Design review of a minibinder against a Y3-like domain

The surface this binder covers is mostly helical, mixing hydrophobic side chains with polar and charged ones. It belongs to a glycan binding protein Y3-like domain-containing protein from Sordariomycetes, and the 77-residue binder lays two helices against it.

Target sequence: MRSFACLLAGLTLVLGKCHTSGAEWATQRTFALTKAREVCELKFSINRWSAGEALGACYNLDSTKKVDLVLERISTGDDEREISVDECFDGFQKEINGCDQGGVSSYTNWKYSGDANAGQCNADN

Starting binder sequence: MTQQEKQERKDKEQFIKQAEKEANEKVAELRSSGQKEEAKRSKKIFKIVIEWIEKNGEKYIAFKRQVKEQAEGKKNQ

In silico complex, binder last:
């Protein structure tokens, strides 16, 4: 029987920061969590990740704000890695639940950015 | 059950109640704006997210407080 503490220790925080400016989740926090779950299921967990690869997604939350989600493989090597949906979601939920304006945290293999921003998603740079 | 465990359970229940309120309001909003498929999909995913919190929430609520306290300490520097 594995203890729950052992599973949490596998996701040891290496470096984490909350944003101190920008939009807040406010009443859209749980909706942002659903977008993190969705992108983990549909995009991040089906990808095979090379070292240094980063992928993102943007989702509108309401008429005034959006969520920007970025996952980066920060571990080195010439192998490809996969991430489970549960591990992916857990990483983003910590930024969304732990930081009122979103945040960024790095762990052994992965860096998660979950950011609340004003405005709407668009494809233009 | 310790007093700390009782408080963590209460915090988890309050967290879940707020998440359920947000989910219900968003699904209603999506339906009223004509986004019926988005509302249906979101309702399913809201359920998954809330169930995940129920399974894991005591330790993630404690983690949330720890990360928030660390960030506030950094702000004060």
């Amino acid at each position: 029987m594995r203890s729950f503490a052992c599973l949490l220790a596998g996701l040891t925080l290496v470096l984490g920061k909350c944003h101190t400016s920008g939009a807040e989740w406010a009443t859209q926090r749980t909706f942002a969590l659903t977008k993190a779950r969705e992108v983990c299921e549909l995009k991040f967990s089906i990808n095979r990740w090379s070292a240094g690869e980063a992928l993102g997604a943007c989702y509108n939350l309401d008429s005034t704000k959006k969520v920007d989600l970025v996952l980066e493989r920060i571990s080195t090597g010439d192998d490809e890695r996969e991430i489970s949906v549960d591990e992916c979601f857990d990483g983003f939920q910590k930024e969304i639940n732990g930081c009122d304006q979103g945040g960024v945290s790095s762990y052994t293999n992965w860096k998660y950015s979950g950011d609340a921003n004003a405005g709407q998603c668009n494809a233009d740079n | 059950m310790t007093q700390q465990e009782k408080q963590e359970r209460k915090d988890k229940e309050q967290f879940i109640k707020q998440a359920e309120k947000e989910a219900n309001e968003k699904v209603a909003e999506l339906r009223s704006s004509g986004q019926k498929e988005e509302a249906k999909r979101s309702k399913k995913i809201f359920k998954i997210v809330i169930e995940w919190i129920e399974k894991n929430g005591e330790k993630y609520i404690a983690f949330k407080r720890q990360v928030k306290e660390q960030a506030e300490g950094k702000k004060n520097q």

Every structure and binding outcome here comes from computation rather than experiment. Each step applies its mutations to the incumbent, the best design so far. Residues belong to the binder unless marked as the target's.

Step 1 makes V49H and K74N in the second helix. V49 rests against target L33, T34 and F89, and K74 hydrogen-bonds to the backbone of target G16. After these mutations, the binder is predicted to bind far more loosely, and the starting design stays. H49 keeps target L33 and F89 but loses T34, N74 has no stable contact, and A19 leaves target T30. A polar ring may suit this largely hydrophobic patch poorly, though the lost hydrogen bond could also matter.

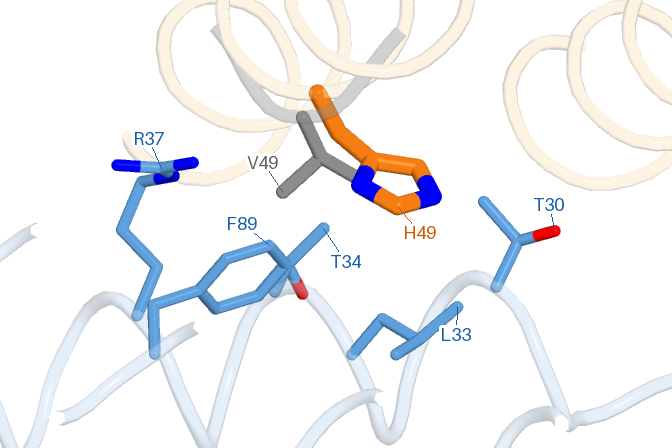
V49H near target L33, T34 and F89, with the old side chain gray, the new one orange and target residues blue. Throughout, dashed lines are the polar contacts of just the one model drawn; the description keeps to bonds found in a majority of the models.

Step 2 combines L30F, I53Y and G73Q. L30, in the first helix, touches target F31, while I53 and G73, in the second, have no lasting contact. Judged against the incumbent, the set confers improved predicted binding, and all three mutations carry forward. In a shifted pose, Y53 lies against target L33, F89 and Q93 and hydrogen-bonds to Q93 and N97. F30 still meets target F31, and Q73 stays free. Tyrosine plausibly contributes most, offering a ring to hydrophobic residues and a hydroxyl to amides, but its effect is not isolated.

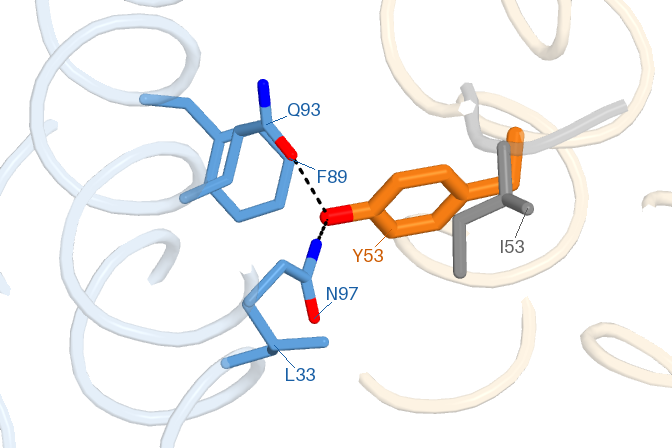
I53Y with target L33, F89, Q93 and N97.

Step 3 places A19Y and E22V in the first helix. A19 touches target T30, while E22 contacts target T27 and T30 and hydrogen-bonds to the latter's side chain and backbone. Swapped into the incumbent, the pair impairs modelled binding and is dropped. Y19 reaches target T30 and L33 and hydrogen-bonds to T34, but V22 only packs against target T30. The pose moves, taking F46 off target T30 and V49 off target L33 and T34. The bulky ring may displace useful packing, and valine cannot replace glutamate's hydrogen bonds.

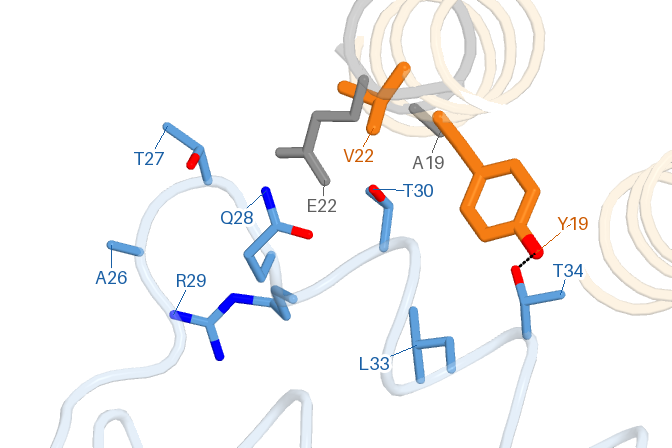
E22V and A19Y with target T27, T30, L33 and T34.

Step 4 makes E22D and I48K. E22 contacts target T27 and hydrogen-bonds to T30, and I48, in the second helix, leans on target R37. For the binder in complex with the target, this variant is a predicted gain in affinity, and it becomes the incumbent. The pose shifts and A19 leaves target T30, but the shorter D22 retains packing and a hydrogen bond there. K48 lies against target E41 and forms a salt bridge with it. That charge pair is a likely source of the computed gain, although D22 may share the credit.

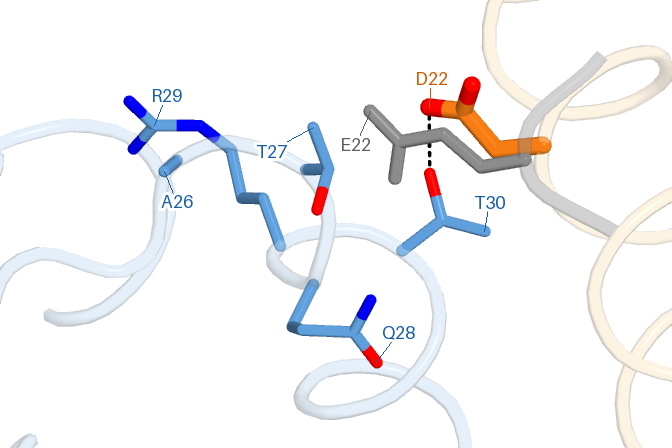
E22D with target T27, Q28, R29 and T30.

Step 5 introduces K26M, F30Y and Q77W. K26, in the first helix, hydrogen-bonds to target Q28 and the L61 backbone, and joins F30 against target F31. The terminal Q77 has no stable contact. Once these mutations are made, the binder is expected to grip the target far more loosely than the incumbent does. M26 touches target F31 and T34, Y30 adds a hydrogen bond to target K35, and W77 stays free. Losing lysine's hydrogen bonds may unseat the first helix, since D22 also loses its bond to target T30 and F15 leaves target N97.

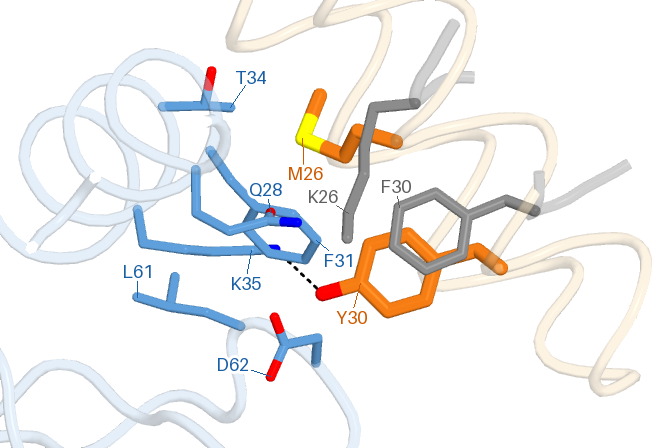
K26M and F30Y with target Q28, F31, K35 and L61.

Step 6 makes D22E and K48P, replacing the partners of target T30 and E41, respectively. Predicted binding under this pair is impaired. E22 regains its hydrogen bond to the backbone of target T30, but P48 only grazes target R37. The bridge to target E41 disappears, as does one between binder E38 and target K35. Those losses and proline's tendency to distort a helix are plausible causes, so this is no clean test of position 22.

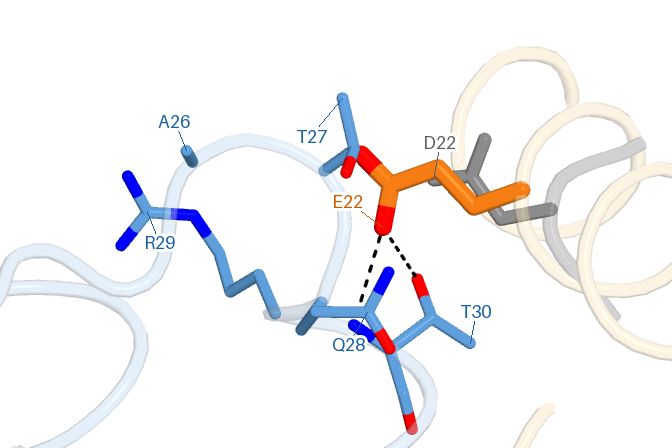
D22E beside target residues A26 through T30.

Step 7 puts Y60R and K64R into the second helix. Y60 only brushes target Q93 and N97, and K64 makes slight contact with target N97. After these mutations, the binder is predicted to bind more loosely. R60 forms a salt bridge with target D90 and R64 meets target G98, but the pose shifts and F63 comes off target N97 and G98. The new charge pair apparently does not repay the lost aromatic packing.

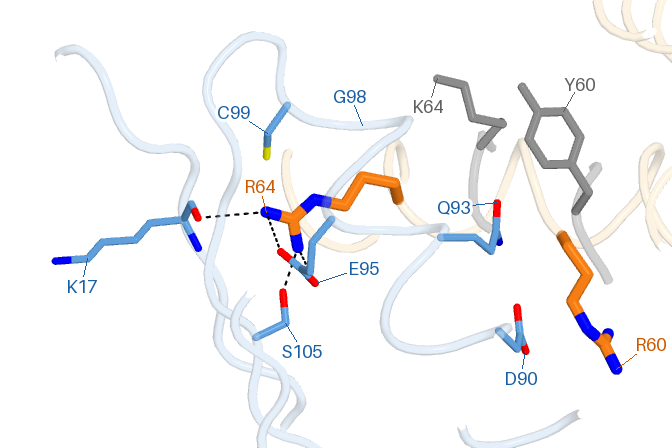
K64R and Y60R near target D90, Q93 and G98, with the old binder laid onto the new pose.

Step 8 pairs Y53F with V67L. Y53 supplies both ring packing and hydrogen bonds to target Q93 and N97, while V67, farther along the helix, skims target L15. Judged against the incumbent, the pair confers greatly diminished predicted binding. F53 keeps the packing but neither hydrogen bond, which suggests that the hydroxyl matters. L67 may also crowd F63, since it reaches target G98 as F63 loses target N97 and G98.

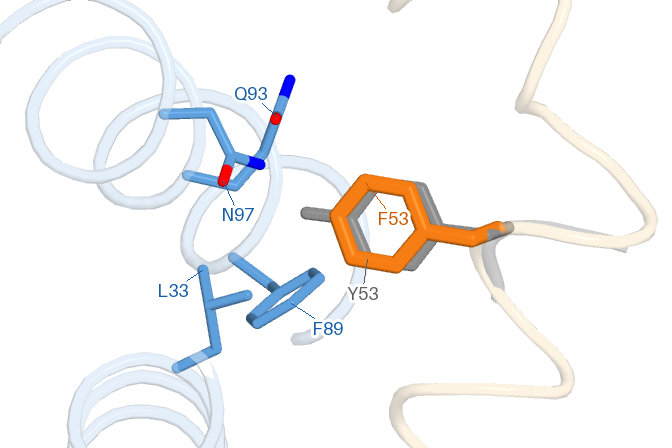
Y53F with target L33, F89, Q93 and N97.

Step 9 makes K26H, W52Y and Y53V. K26 contacts target Q28, F31 and L61, W52 spans target D86, F89, D90 and Q93, and Y53 engages target L33, F89, Q93 and N97. Swapped into the incumbent, these mutations severely impair computed binding. No reliable bound arrangement emerges, so there are no new contacts to interpret. Shrinking two adjacent aromatics while replacing the lysine may remove too many supports at once.

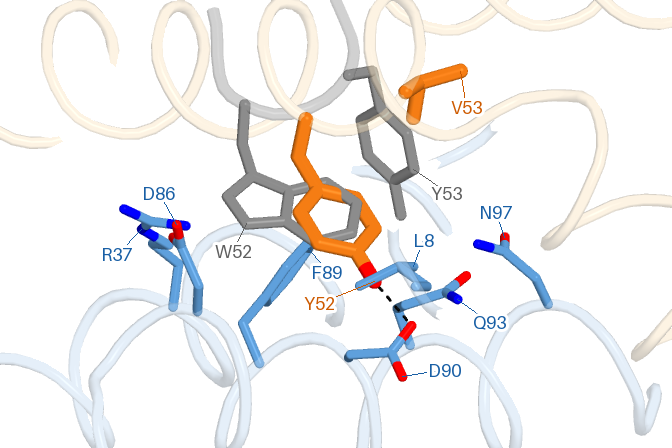
W52Y and Y53V with target D86, F89, D90, Q93 and N97.

Step 10 tries K48R and Q73M. K48 pairs with target E41, and Q73 has no lasting contact. In the modelled complex, the variant is affinity-neutral, and the incumbent stays. R48 keeps the salt bridge but comes near the like-charged target R37, M73 remains free, and V49 loses target T34. Either basic side chain seems able to serve target E41.

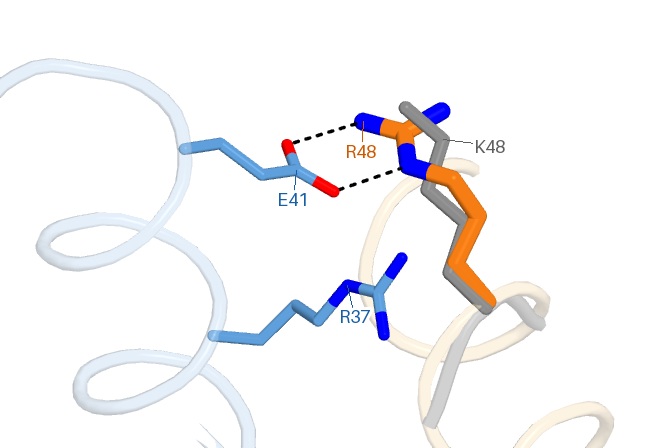
K48R with target R37 and E41.

Step 11 makes R41K, K48D and V49S in the second helix. Binder R41 grazes target E38, K48 pairs with target E41, and V49 sits among target L33, T34, R37 and F89. With these mutations made, the binder is predicted to hold the target far more loosely than the incumbent does. K41 has no stable contact, D48 faces the like charge of target E41, and S49 scarcely reaches valine's former partners. Repulsion and lost packing probably combine, and the shifted pose also takes F63 off target N97 and G98.

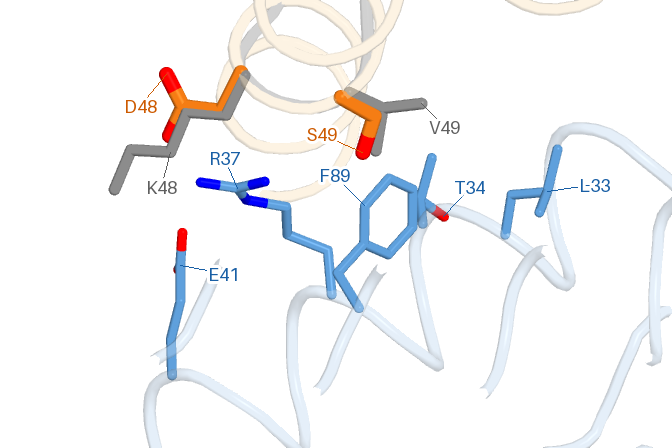
V49S and K48D with target L33, T34, R37, E41 and F89.

Step 12 combines Y53I, G57P and Q73G in the second helix. Of the old residues only Y53 steadily engages the target, at L33, F89, Q93 and N97. Modelled binding under this set is greatly impaired. None of the new residues holds a contact, and as the pose shifts, D22 leaves target T30 and F63 leaves target N97. Removing tyrosine is a likely cause, and a proline within the helix may add strain.

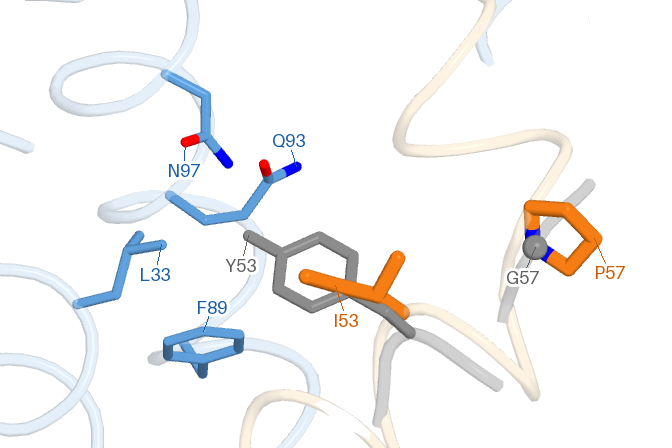
Y53I and G57P with target L33, F89, Q93 and N97.

Step 13 again makes Y53I and Q73G, now with K48I. Y53 sits at the target's L33 and F89 patch, Q73 is free, and K48 bridges to target E41. After these returns to starting residues, the binder is expected to bind far more loosely. I48 leans on target R37, I53 only brushes target L33 and N97, and the shifted pose again separates D22 from target T30. A large predicted loss without any proline supports the inference that Y53, K48 or both are important.

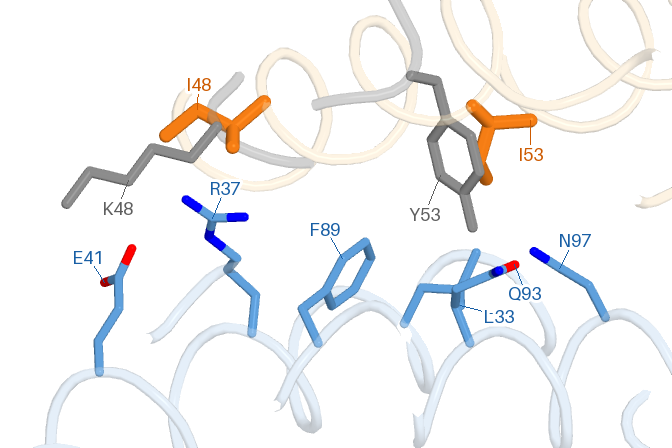
Y53I and K48I with target L33, R37, E41, Q93 and N97.

Step 14 makes V49I and Q70I. V49 contacts target L33, T34, R37 and F89, and Q70, late in the second helix, rests on target L15. Compared with the incumbent, the pair confers diminished predicted binding. I49 keeps valine's partners except target T34, and I70 has no stable contact. Even one extra carbon may fit less well at position 49, although losing target L15 could equally explain the result.

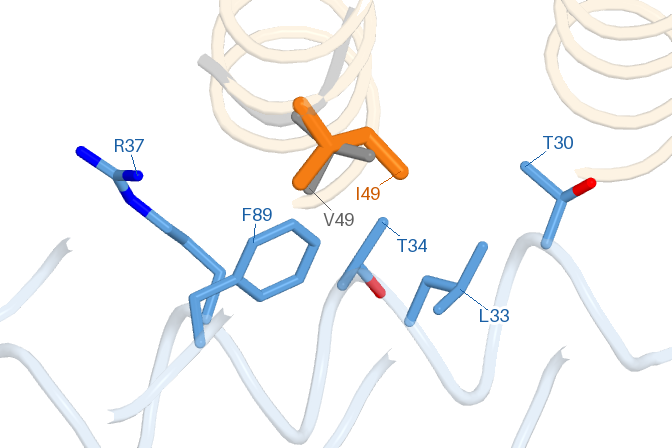
V49I with target L33, T34, R37 and F89.

Step 15 introduces K48E and Y60V. K48 pairs with target E41, and Y60 lightly touches target Q93 and N97. Placed in the incumbent, these mutations impair predicted binding. E48 bridges to target R37 but sits near the like-charged target E41, while V60 remains marginal. K64 gains a hydrogen bond to the backbone of target N97, but Y53 loses its hold on target F89 and Q93. Repulsion and a less well seated tyrosine may outweigh the new bonds.

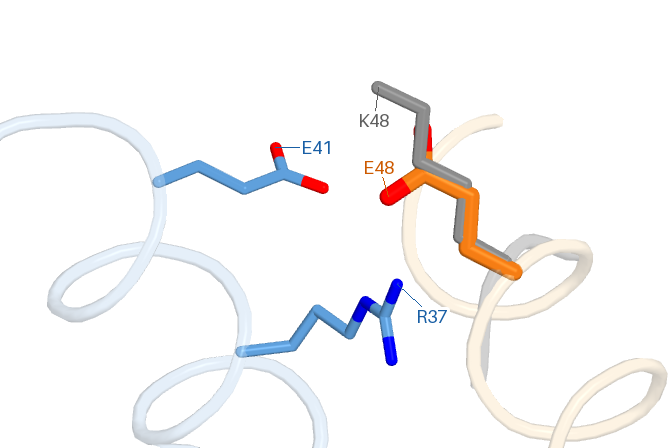
K48E with target R37 and E41.

Step 16 makes Y60Q and Q77W. Y60 skims target Q93 and N97, and Q77 has no steady partner. For the bound pair, this variant is computed to reduce affinity. Q60 packs against target Q93 and hydrogen-bonds to it, W77 stays free, and F63 loses target N97 and G98. As in step 7, a new polar contact at position 60 comes with poorer F63 packing, which may be the greater cost.

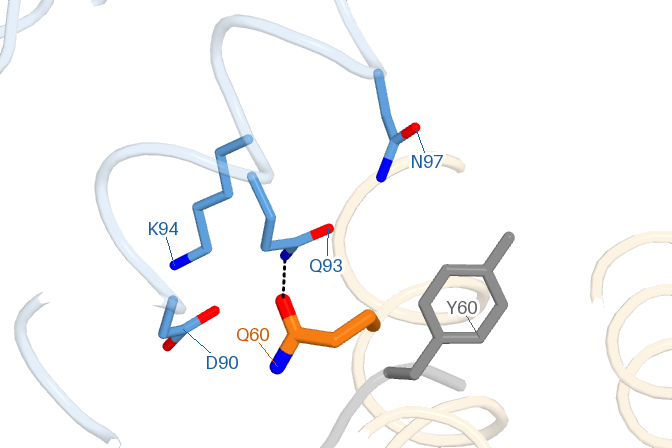
Y60Q with target D90, Q93, K94 and N97.

Step 17 combines K48E, Y53F and K64S. K48 bridges to target E41, Y53 hydrogen-bonds to target Q93 and N97, and K64 grazes target N97. Once all three are changed, the binder is expected to grip far more loosely than the incumbent does. E48 again pairs with target R37 close to target E41, F53 packs without hydrogen bonds, and S64 has no stable contact. The computed loss exceeds that of step 15, which also carries K48E, again suggesting a role for the hydroxyl, though the accompanying mutations differ.

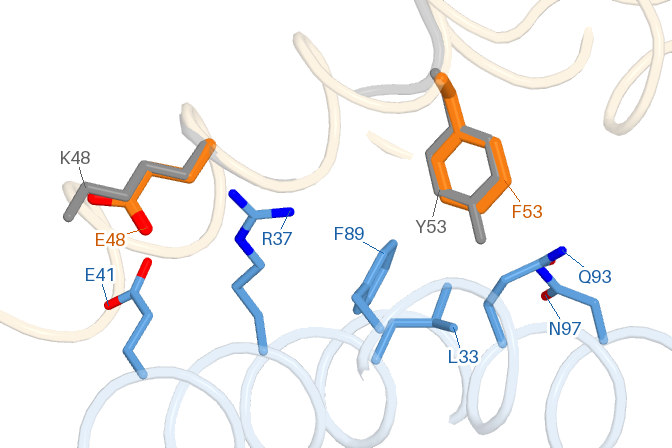
Y53F and K48E with target R37, E41, F89, Q93 and N97.

Step 18 makes F46H, Q66M and Q70L in the second helix. F46 lies against target T30, F31 and T34, Q66 brushes target V14, and Q70 rests on target L15. Predicted binding under this set is preserved, and the incumbent stays. H46 touches target T34 and hydrogen-bonds to it, while M66 and L70 hold no contact. K59 gains a salt bridge to target D90 as binder E38 loses its bridge to target K35 and V49 leaves target T34. These gains and losses may roughly cancel.

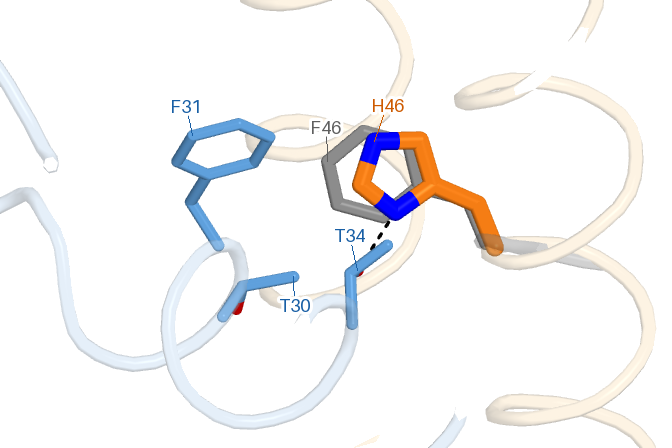
F46H with target T30, F31 and T34.

The best design is the incumbent from step 4, carrying E22D, L30F, I48K, I53Y and G73Q. It is predicted to bind far better than the starting design, and its interface is modelled with confidence.

Final binder sequence: MTQQEKQERKDKEQFIKQAEKDANEKVAEFRSSGQKEEAKRSKKIFKKVIEWYEKNGEKYIAFKRQVKEQAEQKKNQ

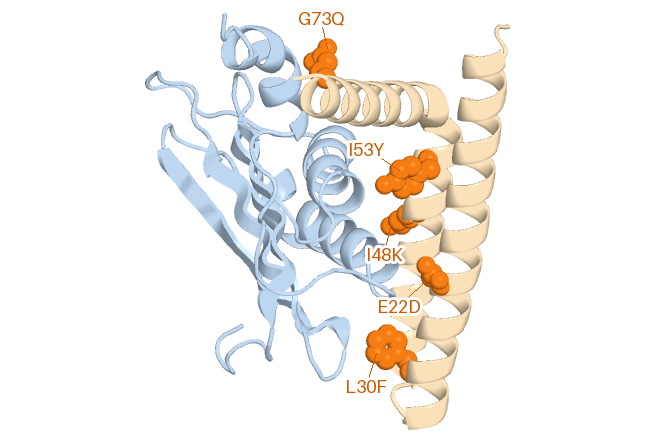
The whole final complex, with the target pale blue, the binder pale orange and side chains that differ from the start as orange spheres.

The predictions favor a binder whose second helix covers target L33 and F89 with a compact hydrophobic residue at position 49 and large aromatics at 52 and 53. Valine fares best of the residues tried at 49, and W52 spreads from target D86 to Q93. Tyrosine at 53 adds hydrogen bonds to target Q93 and N97, and every variant that replaces it, even with phenylalanine, is predicted to bind far more weakly. Position 48 favors lysine or arginine opposite target E41.

Around that center, the favored design has an acidic hydrogen-bond acceptor at 22 for target T30, lysine at 26 for target Q28 and the L61 backbone, F30 against target F31, and F63 across target L15, K94, N97 and G98. Position 46 appears to tolerate histidine, and positions 73 and 77 make no steady contact with any residue tried there.

The predictions argue against acids at 48, polar residues at 49, prolines in the second helix, and added bulk or polar contacts at 19, 60, 64 or 67 that come at the expense of existing packing. Because every step changes several residues together, these preferences remain inferences from combined mutations.